The target was a hydrogenase maturation protease from Eubacteriales.

Target sequence: MIRIIGIGNRVMGDDGVALKVLEEIQDKIKLINEDIEIIIGETDFIYCLNKINDNDFIIIVDSTCFDLKPGKVTLLSFEQARQYLNRPASQHQFSLVNIITAYRKSIKGCIIGIEVFNLDFGLNLSNVLISRFDEICNKVLNNIKNILENIEAGEYNA

Starting minibinder sequence: SEEERQMNVQFGNFMYALRHAYEKGKISEERYNDVSRRMARERESSKIPEELEKAIEELVAEVLQ

Structure prediction before any mutation:
């Protein structure tokens, strides 16, 4: 089964961006494939892990701090994301990947990262990300479409 | 329960915001400890996620904004 999991802290500015994007595009994702489960996980990684089965394909949508242009969307394999686990990162950056791979060693998936502008306390996205929000949503949706096409073609082994 | 899970997530999210502000020097240790204790009391007494969120948001916003 394909599961899309949103991660972020809603009260830390742009750290909520993945959650807001998924909430915006979830109906469009269901139009592509109604059997896809969308999980708004926030910061509850155990809740997310408990919803995952061994044969699932997992797409994690999360924020990133890569010093890229704010709102840039980056696709990473689980293996690429594990390389970042050996670096100082935000408190929760890629923590779900680490937990999943520790408990479900054969699980397949990838990460769609959204570059932040501001992580200060706040319930709203930065003005920069608000101005680019529709663009970000379209890029995330297009990445999801491409991932699904690769799964159907049997080209995803991660 | 789902309500307890939601309240734990809410509490953790706002506690992280408070700790982050303290670590950046935006509030004193005394203020951090005081607000942390008040948030803990709200968490222990609450059974309704929406009420807890409002109460702890007000506590954190008071010192951060």
């Amino acid at each position: 089964m394909i599961r899309i999991i949103g991660i972020g802290n809603r009260v830390m500015g742009d750290d909520g961006v993945a959650l807001k994007v998924l909430e915006e595009i979830q109906d469009k994702i269901k139009l592509i494939n109604e059997d896809i489960e969308i999980i708004i996980g926030e910061t509850d990684f155990i809740y997310c892990l408990n919803k995952i089965n061994d044969n699932d394909f997992i797409i994690i949508v999360d924020s990133t701090c890569f010093d890229l242009k704010p709102g840039k969307v980056t696709l990473l394999s689980f293996e690429q994301a594990r390389q970042y686990l050996n670096r100082p990162a935000s408190q929760h950056q890629f923590s779900l990947v680490n937990i999943i791979t520790a408990y479900r060693k054969s699980i397949k998936g990838c990460i769609i990262g959204i570059e932040v502008f501001n992580l200060d306390f706040g319930l709203n996205l930065s003005n920069v990300l608000i101005s680019r929000f529709d663009e970000i949503c379209n890029k995330v949706l297009n990445n999801i479409k491409n991932i699904l096409e690769n799964i159907e073609a049997g080209e995803y082994n991660a | 329960s789902e309500e307890e899970r939601q309240m734990n997530v809410q509490f953790g999210n706002f506690m992280y915001a408070l700790r982050h502000a303290y670590e950046k020097g935006k509030i004193s240790e005394e203020r951090y400890n005081d607000v942390s204790r008040r948030m803990a009391r709200e968490r222990e007494s609450s059974k309704i996620p929406e009420e807890l969120e409002k109460a702890i948001e007000e506590l954190v916003a008071e010192v951060l904004q």

All structures and effects here came from comparing computational predictions, not from measurements.

## Variant 1: H20→R

H20, on the binder's first helix, rested against the target's M12. With arginine there, the variant ranked about level with the starting design, which remained the parent, the best design so far. R20 only grazed M12, while binder A17 gained contacts with target V11 and M12, and binder L18 with target F121. These changes may have offset one another.

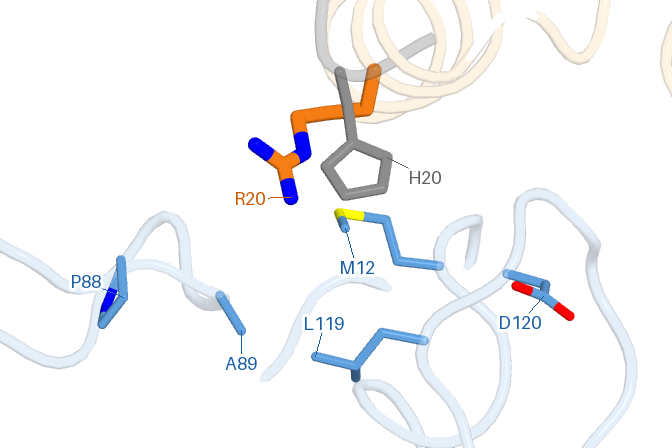
H20→R near target M12, L119 and D120, with the old side chain gray, the new one orange and target residues blue. The close-ups each come from a single predicted structure, whose polar contacts are dashed; some don't hold up in repeat predictions, and the text doesn't count them.

## Variant 2: E30→D

E30, on binder helix 2, had no consistent contact with the target. Shortening it had essentially no predicted effect, and the mutation was not kept. D30 also stayed off the interface and carried the same charge, which probably explains the tolerance.

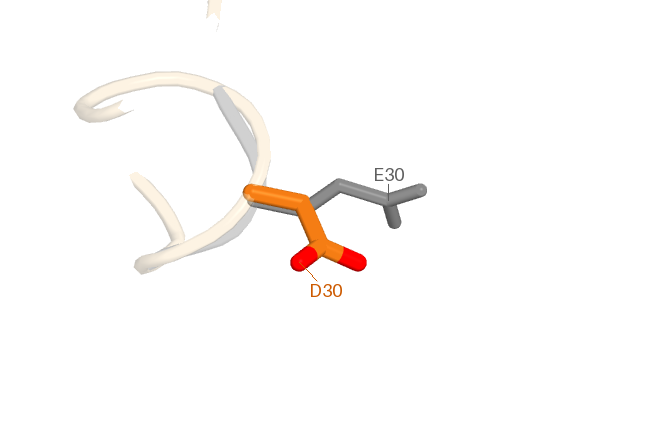
E30→D, with no target residue close enough to be drawn.

## Variant 3: N13→S/H20→R

Binder N13 lay against target N9, made a backbone hydrogen bond with it and also hydrogen-bonded to T43, while binder H20 touched target M12. The double mutation was a predicted loss. The binder adopted a different pose, with S13 hydrogen-bonding to target N9 and T43, and R20 forming a salt bridge with target D15 and hydrogen bonds with S63. New polar contacts thus did not guarantee a better design. Since H20→R alone was neutral, the serine or the combination was probably responsible.

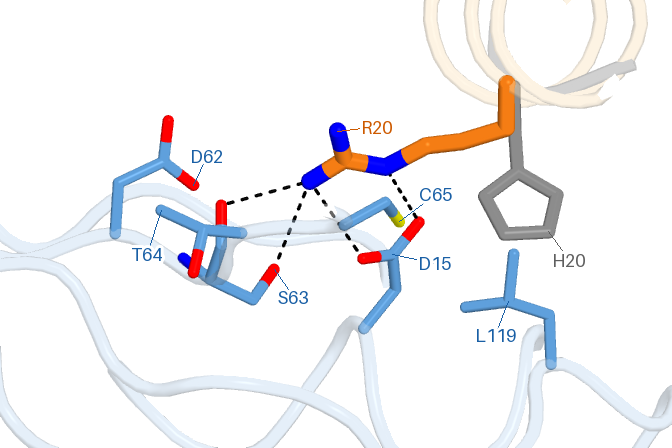
H20→R near target D15, S63, C65 and L119, with the old binder laid onto the new pose.

## Variant 4: A17→E/V60→A

A17 on binder helix 1 and V60 on helix 3 both touched the target's F121. This variant ranked far lower, and the binder could not be placed reliably. Putting a larger, charged side chain beside an aromatic ring was plausibly costly, although its effect could not be separated from that of trimming V60.

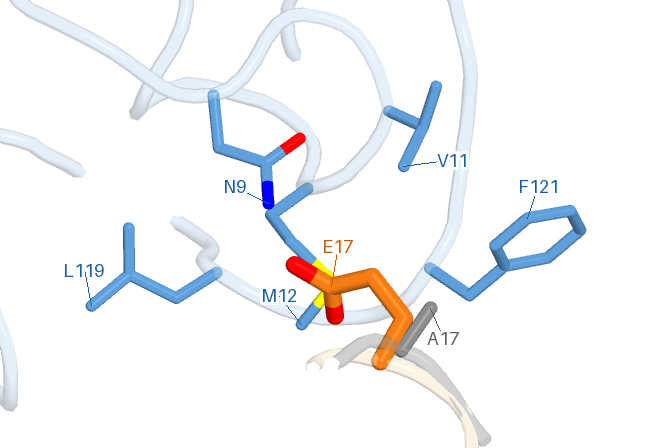
A17→E near target V11, M12 and F121, with the variant laid onto the parent's pose.

## Variant 5: V60→D

Binder V60 offered a nonpolar surface to target F121. Aspartate brought neither a predicted gain nor a loss, so the parent stood. D60 only brushed target F121, G122 and L123. Binder F14 lost its contact with target V11, and L64 its contact with F121, but binder N13 settled against target T43, and A17 against V11 and M12. Those new helix 1 contacts may have compensated.

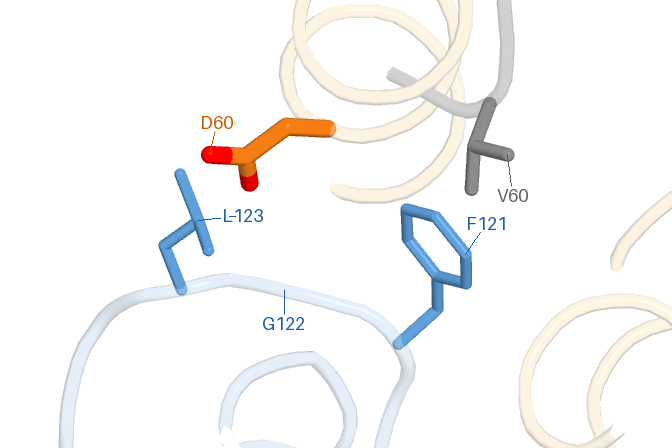
V60→D near target F121, G122 and L123, with the old binder laid onto the new pose.

## Variant 6: A17→L/Q65→V

Binder A17 sat against target F121, whereas the terminal Q65 had no lasting target contact. Together the mutations were expected to hurt badly, and no credible binding arrangement emerged. Crowding by leucine seemed the likelier cause, because only position 17 had been in the interface, but neither change was tested alone.

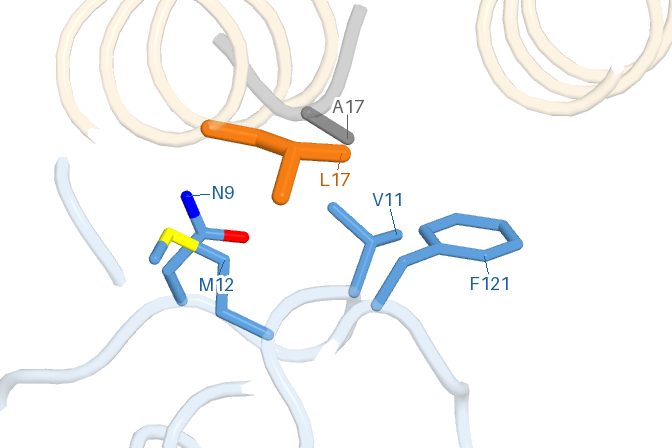
A17→L beside target N9, V11, M12 and F121.

## Variant 7: K47→R

K47 lay in a binder loop and did not engage the target. Arginine left the ranking about where it was and was not carried forward. R47 found no partner on the target either, so this exchange of positive side chains probably altered little.

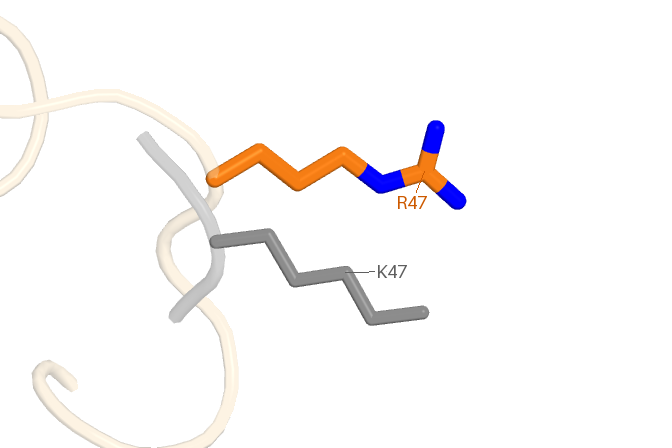
K47→R, with no target residue near enough to show.

## Variant 8: L64→W

L64, at the end of binder helix 3, leaned on target F121. The predicted effect of tryptophan was neutral, and the parent kept leucine. W64 retained the F121 contact and also reached target D120. The position apparently had room for a large ring but drew no benefit from it.

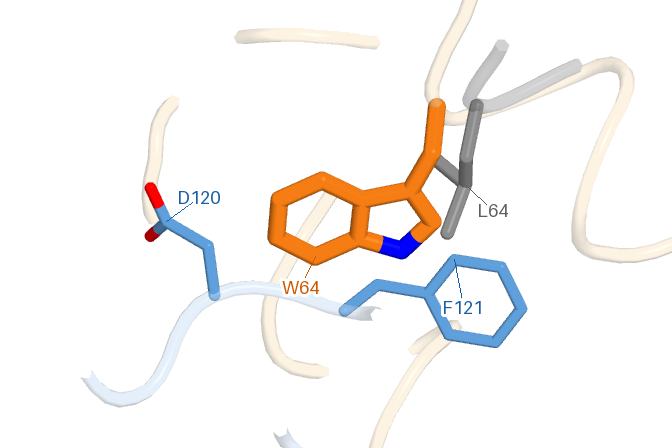
L64→W beside target D120 and F121.

## Variant 9: F14→N

F14, on binder helix 1, contacted both V11 and F121 of the target. Asparagine produced a large predicted loss, leaving the binder without a dependable placement. A small polar amide probably could not replace the broad hydrophobic surface that phenylalanine had presented to these two target loops.

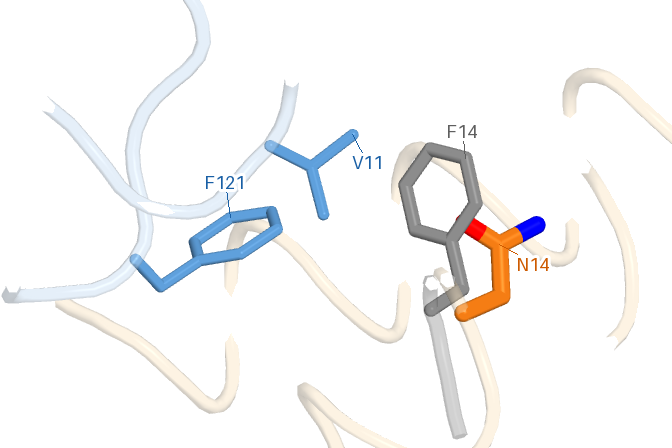
F14→N near target V11 and F121, with the variant laid onto the parent's pose.

## Variant 10: A17→I

Binder A17 met target F121 with just a methyl group for a side chain. With isoleucine, the design ranked far below the parent, and its docking became uncertain. Because this lone mutation preserved nonpolar character, the likely problem was size or shape: a branched side chain may have held helix 1 away from the target.

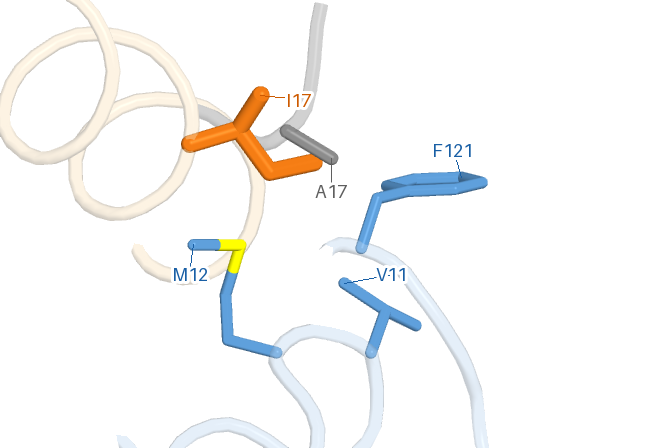
A17→I beside target V11, M12 and F121.

## Variant 11: V9→L/L64→E

Binder V9 lay against target E42 and D44, and binder L64 against target F121. The predicted effect was strongly negative, and the complex was too uncertain to assign new contacts. Leucine may have been too long for position 9, or glutamate poorly suited to the aromatic F121, and the pair did not distinguish these possibilities.

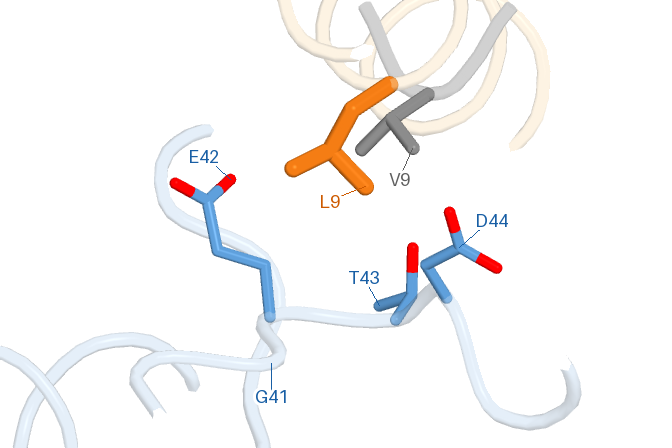
V9→L beside target G41, E42, T43 and D44.

## Variant 12: L64→Y

Binder L64 supplied an aliphatic contact to target F121. The tyrosine variant ranked alongside the parent and did not replace it. Y64 still rested on F121, suggesting, as tryptophan had, that an aromatic side chain served about as well as leucine here.

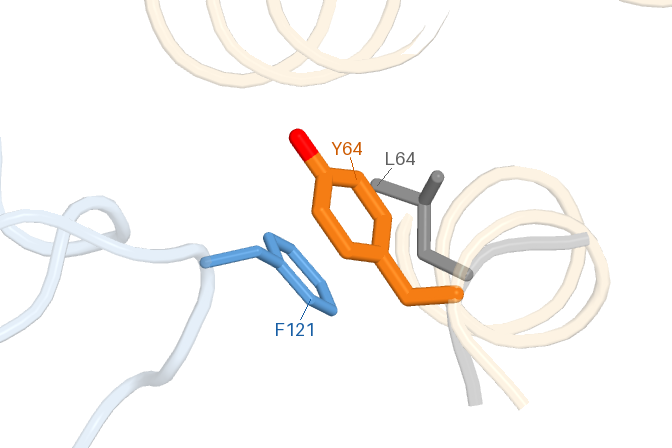
L64→Y beside target F121.

## Variant 13: Y16→R/A17→V

Binder Y16 touched target M12 and Q91, and its neighbor A17 touched target F121. Changing both was expected to hurt. The binder took up a different pose, in which R16 formed salt bridges with target D15 and D62 and a hydrogen bond with S63, while V17 lay on target M12. The acidic residues may have attracted arginine, or valine's bulk may have displaced the helix. The new contacts apparently did not make up for the old arrangement.

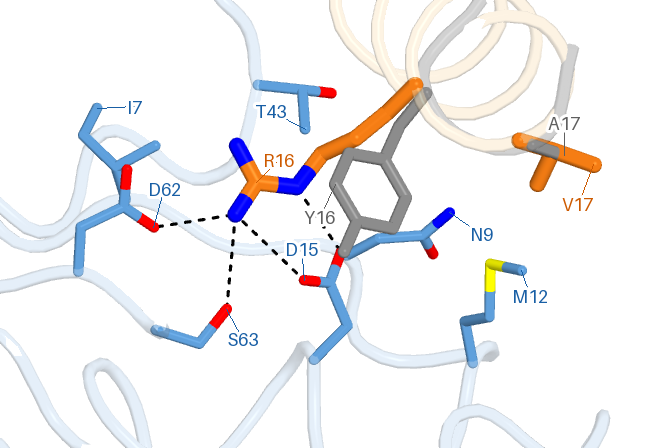
Y16→R/A17→V near target M12, D15, D62 and S63, with the old binder laid onto the new pose.

## Variant 14: V9→M/Y16→R

In the parent, V9 contacted target E42 and D44, and Y16 contacted target M12 and Q91. The result was a large predicted loss, with no well-defined binding mode. Both a longer side chain at position 9 and arginine at 16 had appeared in earlier losses, but always with another mutation, so either could have been responsible.

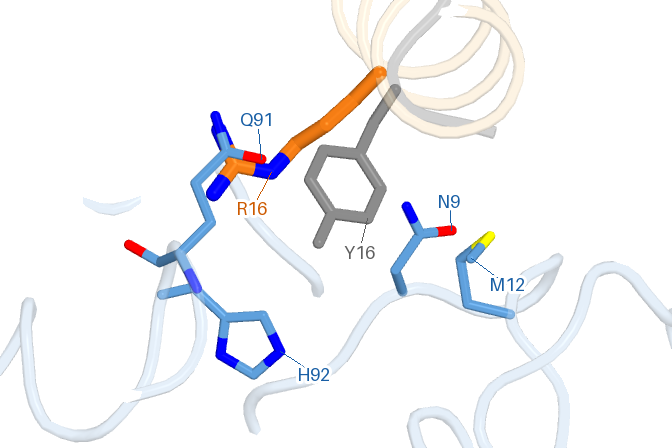
Y16→R near target M12, Q91 and H92, with the variant laid onto the parent's pose.

## Variant 15: N13→T

Binder N13 linked helix 1 to target N9 and T43 through hydrogen bonds. Threonine ranked far lower and gave no trustworthy pose. Although also polar, it is shorter and branches close to the backbone, so it probably could not reproduce the reach and bonding geometry of asparagine. The same lack of reach may have affected serine in variant 3.

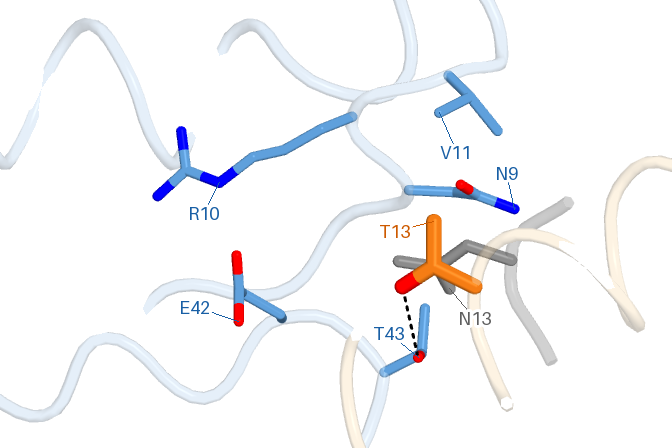
N13→T beside target N9, R10, V11, E42 and T43.

## Variant 16: A17→Y

Tyrosine placed an aromatic ring where binder A17 had touched target F121. It was expected to hurt severely, and the binder found no convincing position. Aromatic rings can stack favorably, but they need space, which this site probably lacked.

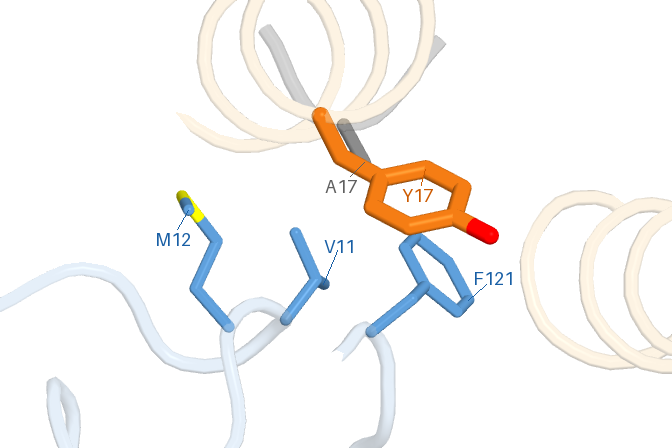
A17→Y beside target V11, M12 and F121.

## Variant 17: A17→W

Binder A17, next to target F121, was exchanged for the largest side chain. The predicted effect was sharply negative, and no reliable complex was obtained. Every enlargement at position 17, whether charged, aliphatic or aromatic, had accompanied a loss, pointing to limited room as the common cause.

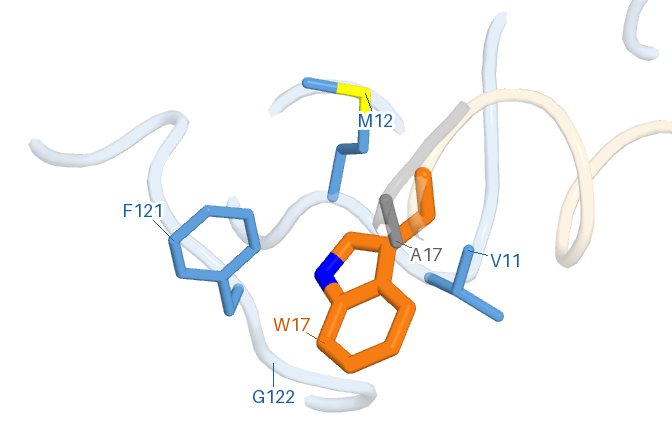
A17→W beside target V11, M12, F121 and G122.

## Variant 18: R5→E

R5, early in binder helix 1, lay against target D44 and Y47 and formed a salt bridge with D44. Reversing its charge gave a predicted gain, and this variant became the parent. E5 still touched D44, bringing two negative charges close together, so the local chemistry did not explain the result. Elsewhere, binder N13 gained packing against target T43, and A17 against V11 and M12, while binder V9 lost target E42 and F14 lost V11. A subtle reseating of helix 1 may have outweighed the repulsion, although similar contacts had brought no gain in variant 5.

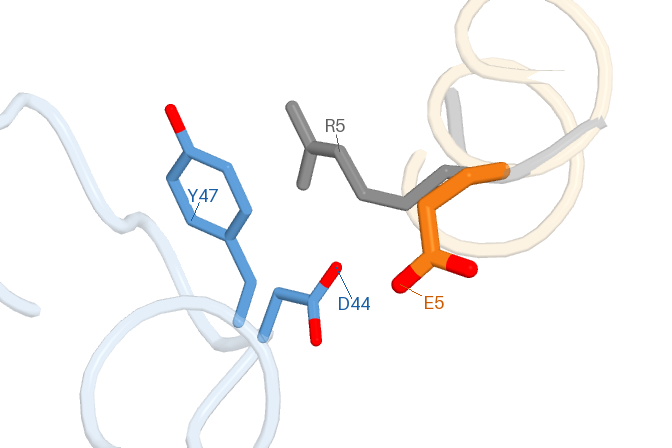
R5→E beside target D44 and Y47.

## Variant 19: E5→R/S45→A

In the new parent, E5 sat against the like-charged target D44, and S45 on helix 2 had no persistent target contact. The variant ranked higher, and both mutations were kept. R5 restored the salt bridge with D44 and the contact with target Y47, and binder V9 regained target E42. A45 stayed off the interface, so its contacts offered no explanation. Alanine favors helices more than serine does and may have steadied the binder's fold.

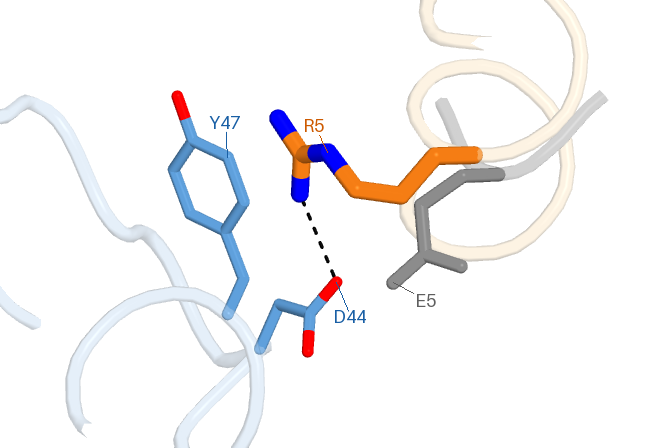
E5→R beside target D44 and Y47.

## The final design and what the target favors

Variant 19 was the best design overall and ranked far higher than the start. Because position 5 had returned to arginine, S45→A was the only net mutation and accounted for that predicted gain. Glutamate at position 5 was never tried together with A45.

Final sequence: SEEERQMNVQFGNFMYALRHAYEKGKISEERYNDVSRRMAREREASKIPEELEKAIEELVAEVLQ

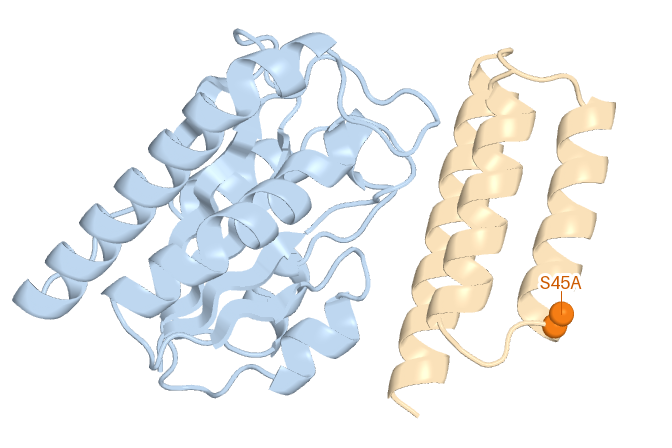
The whole final complex, with the target pale blue, the binder pale orange and the side chain changed by S45→A as orange spheres.

The predictions favored a binder that surrounded the target's F121 with nonpolar side chains: F14, A17, L18 and A21 from helix 1, and V60, V63 and L64 from helix 3. Binder Y16 and H20 covered target M12, while binder E57 and V60 met target L123. The clearest preferences were for a large hydrophobic residue such as phenylalanine at 14, a very small one such as alanine at 17, and asparagine at 13 to hydrogen-bond with target N9 and T43. Away from the interface, alanine was favored over serine at 45.

Binder positions 20, 60 and 64 tolerated the single mutations tried, and position 5 accepted either charge. The predictions argued most strongly against enlarging A17, making position 14 small and polar, or shortening N13. Lengthening V9 and putting arginine at 16 also looked unfavorable, though that evidence came only from paired mutations.